Target, a CCDC93 N-terminal domain-containing protein from Protostomia: DVKEDEDQNLKLQETIELLVASGFFRARIKGLSPFDKVVGGMVWCISVCSYDINVDLFFQENSTIGQKIALTEKIVNVLNLMKCPHRVDPHQIQGLDFIHIFPVVQWLVKKAIESRKDYEDENRSHALMHFNR

Starting minibinder: SPPAEMLAHSRRLAEFVKAKGADEELADEMLRALDEIEDPDNLTEEEADRFDRLFLQVLEVFREYIPRARRARQ

Predicted complex (target, then binder):
């Protein structure tokens, strides 16, 4: 009971630190709920990864329970399309199971940071193509 | 630091968008937001909100431009 709460809090803090590293600086806002930090951060990382999918992810802070359910179901579908190796169910996200959420966020943040290099390579390659004409 | 590296990355993307004329108002808004950040390792709430929103907008413009350039190569 107490140990599980400490483990969940530790994983939440580790998740926040990763989200900040990804560029989702809002994860440090003290008034933002843990759900909004984590789900907002997941949507952020997905958006950054240059992933073209047919699922529209709309994140709104302080959403209704129905909106939270719908969004977490869409996020899990997107994670499957991205071939994330870590399984998570929508109810685990809704229930703030940070122990199971953390590996997913860790993977997403890694992908988001790797995409920075791809964008910078595209930037440089495009400049070279332009001047070579 | 990771935050400073992200801000530097963001500046390079905004400069690209501006140089190509893809959306100069958005690029200028992003560059102003970056210039106003006093401590890259400790953004205020206002700085964080502004950056997170603007970065996604800049990135969307960047990605739309790159596909158009690839089609032109064919």
């Amino acid at each position: 009971d107490v140990k599980e709460d400490e483990d969940q809090n530790l994983k939440l803090q580790e998740t926040i630190e990763l989200l900040v590293a990804s560029g989702f600086f809002r994860a440090r806002i003290k008034g933002l709920s843990p759900f909004d930090k984590v789900v907002g951060g997941m949507v952020w990382c997905i958006s950054v990864c240059s992933y073209d999918i047919n699922v529209d992810l709309f994140f709104q802070e302080n959403s209704t329970i129905g909106q939270k359910i719908a969004l977490t179901e869409k996020i899990v579908n997107v994670l499957n399309l991205m071939k994330c190796p870590h399984r998570v169910d929508p109810h685990q996200i809704q229930g703030l199971d940070f122990i199971h959420i953390f590996p997913v966020v860790q993977w997403l943040v890694k992908k988001a940071i790797e995409s920075r290099k791809d964008y910078e390579d595209e930037n440089r390659s495009h400049a070279l193509m332009h001047f070579n004409r | 630091s990771p935050p400073a590296e992200m801000l530097a990355h963001s500046r390079r993307l905004a400069e690209f968008v501006k140089a190509k004329g893809a959306d100069e108002e958005l690029a200028d808004e992003m560059l102003r937001a970056l210039d106003e950040i006093e401590d890259p390792d400790n953004l205020t709430e206002e700085e964080a909100d502004r950056f997170d929103r603007l970065f996604l907008q800049v990135l969307e413009v960047f990605r739309e431009y790159i596909p158009r350039a690839r089609r032109a190569r064919q």

All structures and binding effects here were computed, and none was measured experimentally.

## Mutant 1: H9E

Binder His9, in helix 1, packed against target Arg116, Tyr119 and Glu120 and hydrogen-bonded to Glu120. With glutamate there, predicted binding was reduced. Glu9 formed a salt bridge with Arg116, but lost Tyr119 and put negative charge beside Glu120, which probably outweighed the gain. The starting design remained the template.

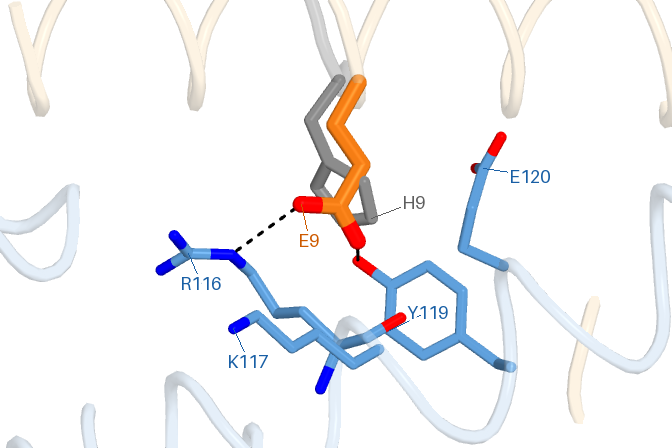
H9E near target Arg116, Tyr119 and Glu120, with the old side chain gray, the new one orange and target residues blue. These views use one predicted model apiece and draw its polar contacts as dashes; the text follows the consensus of the predictions, so the two can differ.

## Mutant 2: D49T

Binder Asp49, in helix 3, formed a salt bridge with target Arg26. Threonine left predicted binding essentially unchanged and was not kept. It packed against Arg26 and hydrogen-bonded to it, apparently an adequate replacement for the charge pair.

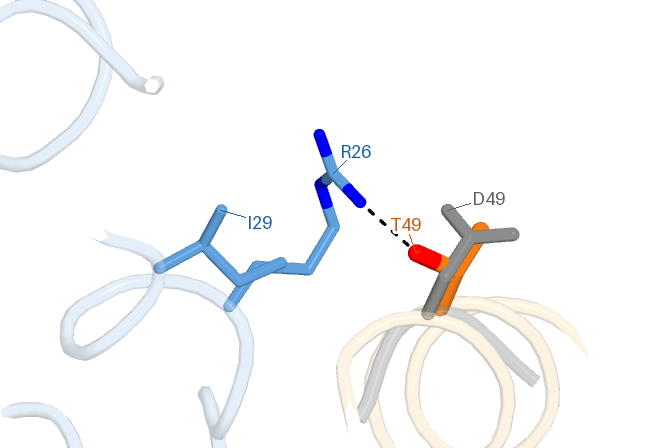
D49T beside target Arg26 and Ile29.

## Mutant 3: P2A+K20G+D49N

In the binder's first helix, Pro2 rested on target Ala21 and Lys20 grazed His126 and His130, while Asp49 paired with Arg26. The mutant was predicted to bind much worse. No reliable complex emerged; glycine may have loosened the helix, but the substitutions could not be separated.

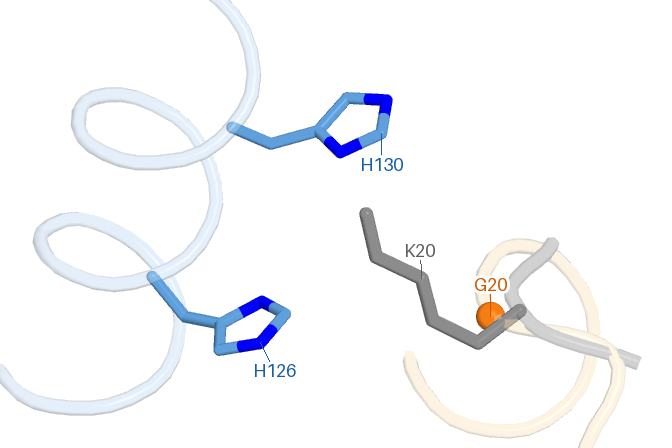
K20G overlaid on the template's pose, near target His126 and His130.

## Mutant 4: R12Q+D49E+Y65Q

Binder Arg12 formed a salt bridge with target Glu120, Asp49 paired with Arg26, and Tyr65 lay against His126. Together these substitutions were expected to hurt considerably. Glu49 preserved its salt bridge, whereas both glutamines barely reached their partners, making them the likelier causes.

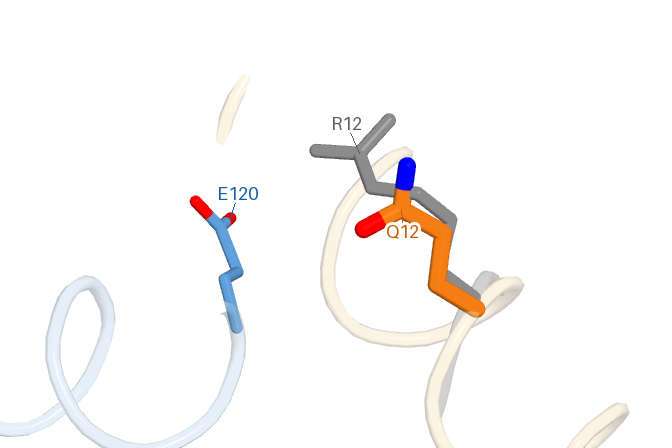
R12Q beside target Glu120.

## Mutant 5: R70F

Binder Arg70, late in helix 3, made a salt bridge with target Glu122. Phenylalanine was predicted to weaken binding sharply. The model found no dependable arrangement, suggesting that this charge pair anchored the helix end in a way an uncharged ring could not.

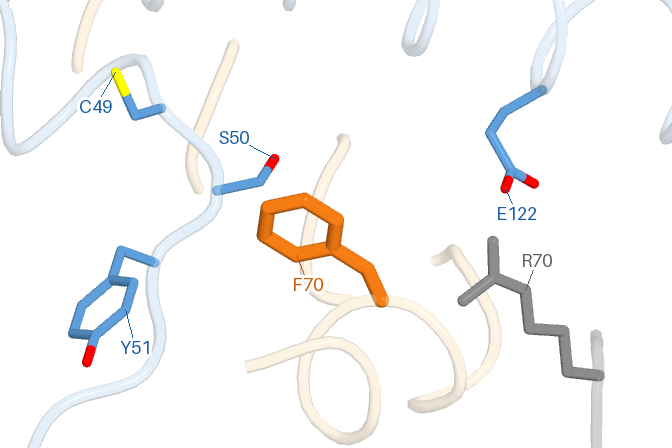
R70F overlaid on the template's pose, near target Cys49, Ser50, Tyr51 and Glu122.

## Mutant 6: L43V

Binder Leu43 lay in a loop against target Phe25. With valine, predicted binding was about the same, and the template stood. The smaller hydrophobic side chain still reached Phe25, which seemed sufficient.

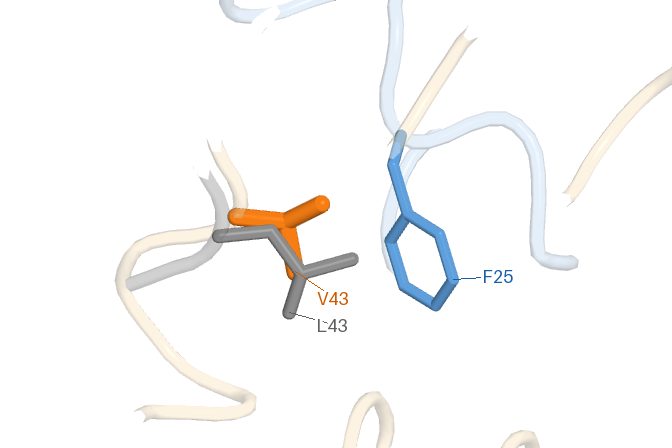
L43V beside target Phe25.

## Mutant 7: E45V+R63F+R70Q

Binder Glu45 touched target Ile29, Arg63 hydrogen-bonded to Tyr119 and the Ser47 backbone, and Arg70 paired with Glu122. Predicted binding was greatly reduced, and the binder's placement became uncertain. Losing Arg70 might have sufficed, although phenylalanine also lacked the hydrogen-bond donors of Arg63.

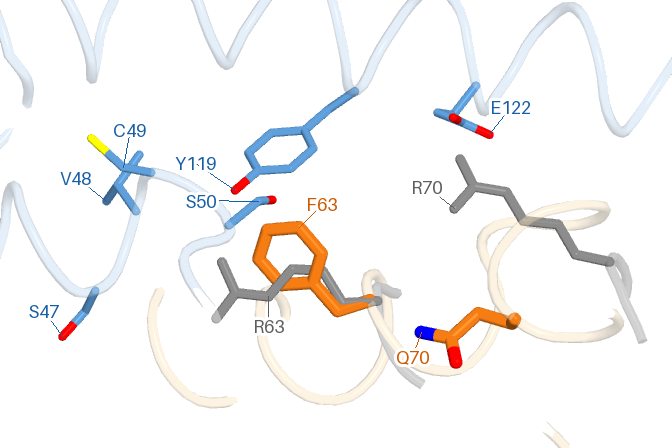
R63F and R70Q overlaid on the template's pose, near target Ser47, Tyr119 and Glu122.

## Mutant 8: R12Y+F55Y+R70V

Binder Arg12 and Arg70 paired with target Glu120 and Glu122, and Phe55 packed against Trp44. This mutant was predicted to bind far worse and gave no trustworthy complex. Removing both positive charges was a plausible cause, leaving the effect of Tyr55 unknown.

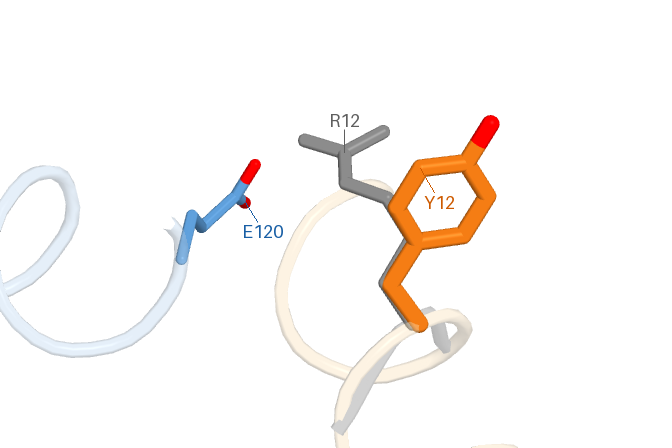
R12Y overlaid on the template's pose, near target Glu120.

## Mutant 9: R12V

Binder Arg12, which lay along target Glu120 and paired with its charge, was now changed alone. Valine was expected to hurt badly. No convincing binding mode remained. Like glutamine and tyrosine before it, valine could not form the salt bridge, the likely common problem.

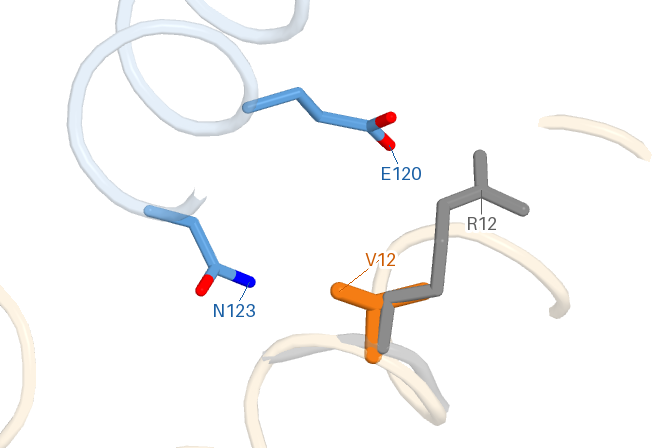
R12V overlaid on the template's pose, near target Glu120 and Asn123.

## Mutant 10: H9F+F16G+R73G

Binder His9 contacted target Arg116, Tyr119 and Glu120, Phe16 lay against Asn123 and His126, and Arg73 brushed Met129. Predicted binding was improved, and this mutant became the template.

Phe9 gave up the hydrogen bond but packed against all three partners of histidine. Gly16 hardly touched the target, and Gly73 made no lasting contact. Elsewhere, binder Arg12 gained a backbone hydrogen bond with target Asn123 and Glu45 a salt bridge with Arg26, while Asp52 lost some contacts. The larger ring may have fitted better, or removing Phe16 may have let the helix settle; neither was tested alone.

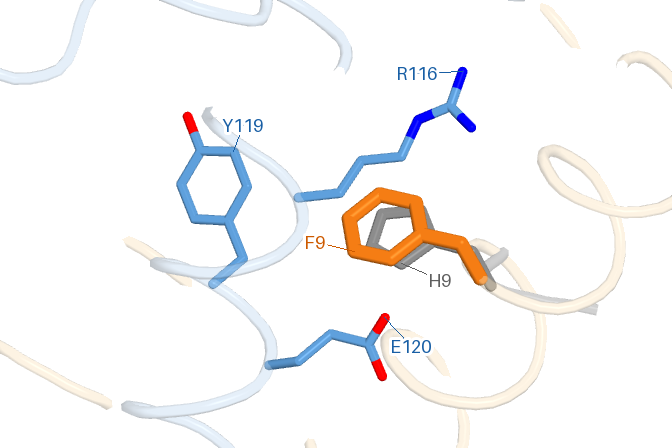
H9F among target Arg116, Tyr119 and Glu120.

## Mutant 11: F55I+L59V+F62I

Along binder helix 3, Phe55 touched target Trp44 and Val48, Leu59 touched Val48 and Tyr119, and Phe62 touched Tyr119, Glu122 and Asn123. Predicted binding was little changed, so the substitutions were not adopted. The smaller side chains retained only Trp44 and Tyr119. New packing by binder Met6 and Leu13 on those same target residues may have compensated.

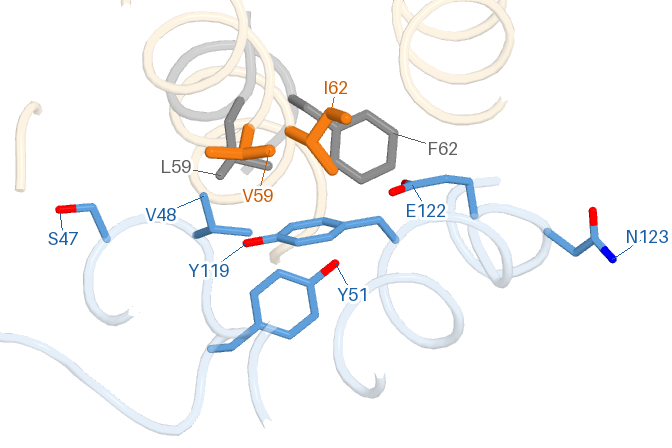
F62I and L59V near target Val48, Tyr119, Glu122 and Asn123.

## Mutant 12: I66W

Binder Ile66 packed against target Glu122 and His126. Tryptophan was expected neither to help nor to hurt and was not kept. It met the same partners, suggesting room for extra bulk but no reward for it.

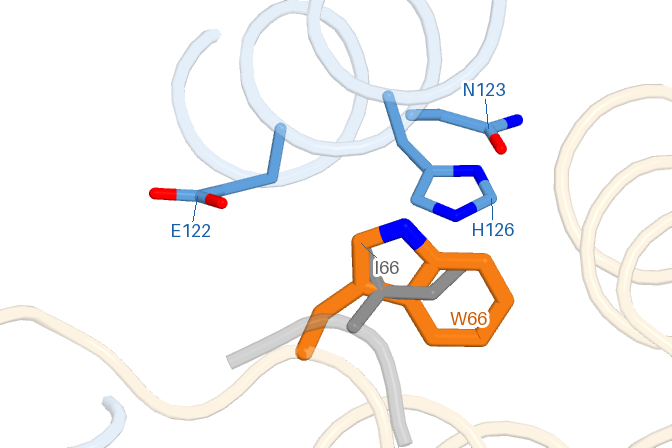
I66W near target Glu122, Asn123 and His126.

## Mutant 13: F9L

Binder Phe9 spanned target Arg116, Tyr119 and Glu120. The leucine mutant was predicted to bind much worse. Leu9 held Arg116 and Glu120 but missed Tyr119, and binder Glu45 lost its salt bridge. Hydrophobicity alone apparently could not replace the ring.

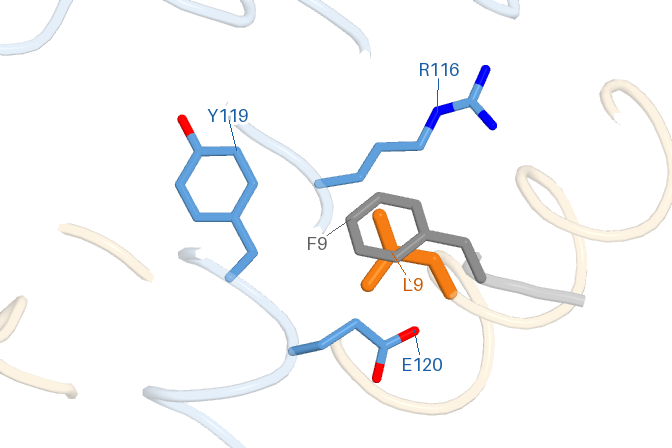
F9L among target Arg116, Tyr119 and Glu120.

## Mutant 14: F9I

Isoleucine was next placed at binder position 9, where phenylalanine touched target Arg116, Tyr119 and Glu120. It was predicted to weaken binding severely. Ile9 also missed Tyr119, and binder Leu13 touching that tyrosine did not rescue it. Only histidine and phenylalanine had reached Tyr119 from this position, pointing to a need for a flat ring.

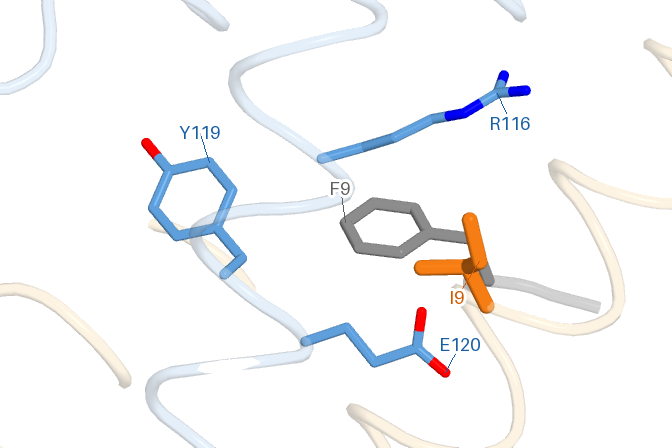
F9I among target Arg116, Tyr119 and Glu120.

## Mutant 15: A48F+R63I+Q74L

Binder Ala48 sat against target Phe25 and Arg26, Arg63 hydrogen-bonded to Tyr119 and the backbones of Ser47 and Ser50, and Gln74 had no stable partner. Predicted binding was strongly reduced, with no well-defined complex. Crowding at position 48 or loss of the Arg63 hydrogen bonds could each have been responsible.

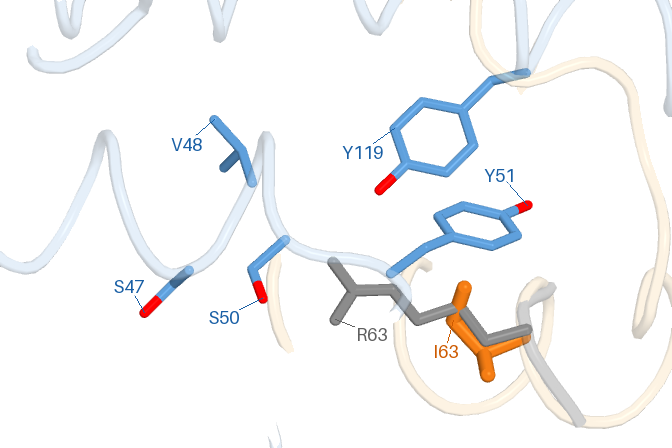
R63I overlaid on the template's pose, near target Ser47, Ser50 and Tyr119.

## Mutant 16: G73R

This substitution restored the original arginine in the binder's tail, where Gly73 had no persistent target contact. Predicted binding was effectively unchanged, and glycine stayed. Arg73 found no steady partner either, so the gain in mutant 10 probably came from H9F, F16G or both.

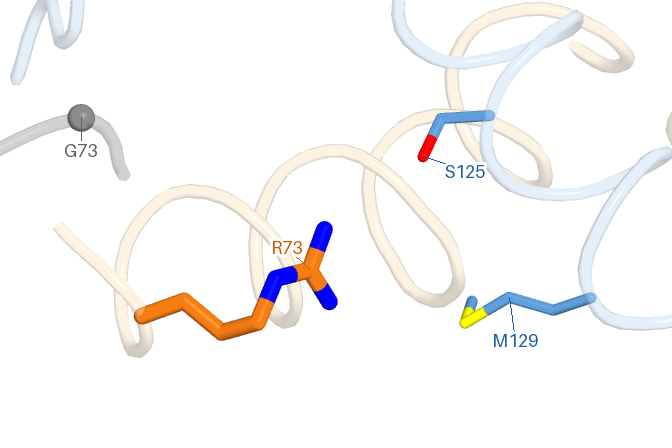
G73R near target Ser125 and Met129, with the old binder overlaid on the new pose.

## Mutant 17: P2Q+L43A+F62P

Binder Pro2 touched target Ala21, Leu43 touched Phe25, and Phe62 lay against Tyr119, Glu122 and Asn123. The combination was expected to hurt greatly, and no credible complex was obtained. Since isoleucine had been tolerated at position 62, disruption of helix 3 by proline was a likely, though unisolated, cause.

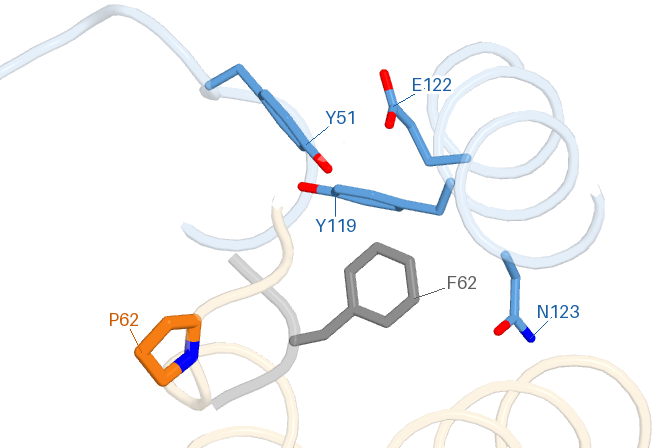
F62P overlaid on the template's pose, near target Tyr119, Glu122 and Asn123.

## Mutant 18: P67A

Binder Pro67, within helix 3, only skimmed target Glu122 and His126. The alanine mutant was predicted to bind better and became the template. Ala67 made no consistent contact itself, but binder Pro3 gained packing on target Val20, Arg12 regained packing on Glu120, and Lys20 hydrogen-bonded to the Asn123 backbone. The benefit was probably indirect: alanine restores the backbone NH that proline lacks, allowing a more regular helix.

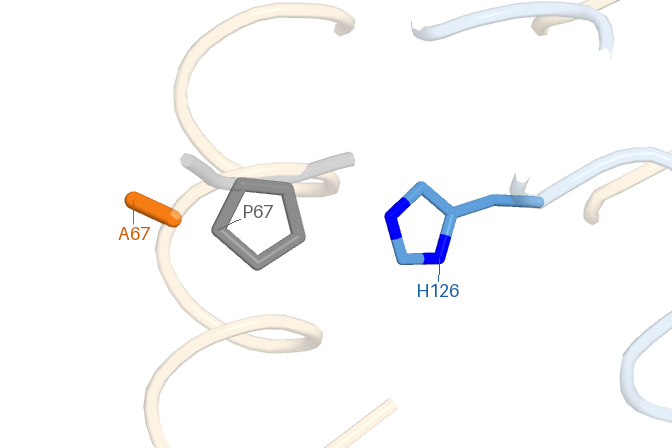
P67A near target His126.

## Mutant 19: D49N

Binder Asp49 packed against target Arg26 and formed a salt bridge with it. Asparagine left predicted binding much as it was and was not retained. Asn49 hydrogen-bonded to Arg26, and binder Glu45 lost its own salt bridge there. As with threonine, a neutral polar partner seemed enough.

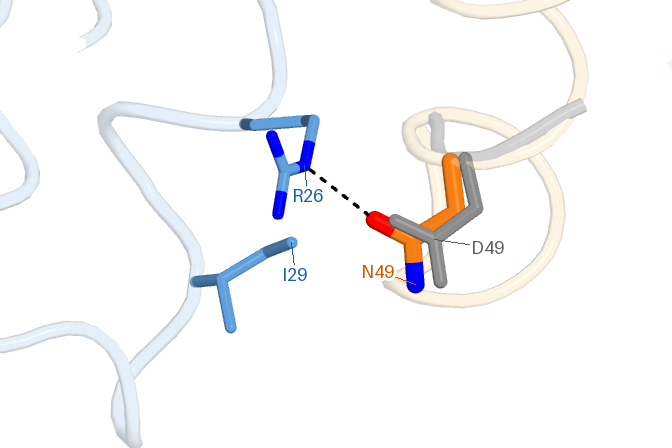
D49N beside target Arg26 and Ile29.

## Final design and the target's preferences

The best design, mutant 18, carried H9F+F16G+P67A+R73G. It was predicted to bind far better than the start, with a confidently modelled interface.

Final sequence: SPPAEMLAFSRRLAEGVKAKGADEELADEMLRALDEIEDPDNLTEEEADRFDRLFLQVLEVFREYIARARRAGQ

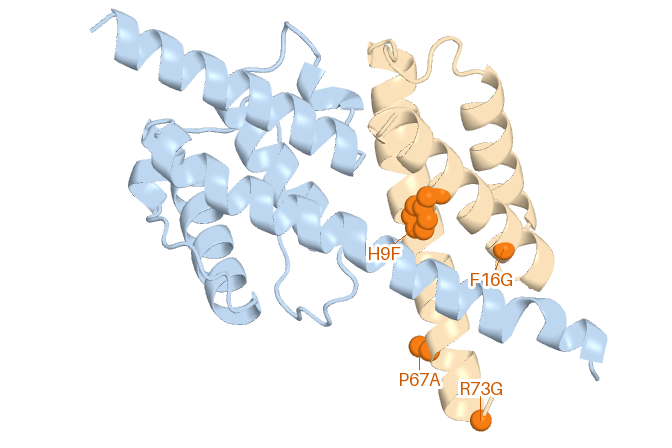
The final complex, with the target pale blue, the binder pale orange and side chains differing from the start as orange spheres.

The predictions favored an aromatic ring at binder position 9, against target Arg116, Tyr119 and Glu120, and arginines at 12 and 70 to pair with target Glu120 and Glu122. They also favored alanine over proline at binder position 67. Keeping Arg63 for its hydrogen bonds and a small residue at 48 looked prudent, although these were changed only in combinations.

Binder Met6, Leu7, Leu43 and Phe51 covered target Phe25, while Phe55, Leu59 and Phe62 lined Trp44, Val48 and Tyr119. Smaller hydrophobic side chains were tolerated at binder positions 43, 55, 59 and 62, a larger one at 66, and neutral polar ones at 49. The predictions argued against acidic or aliphatic residues at position 9, uncharged replacements for Arg12 or Arg70, and proline within helix 3.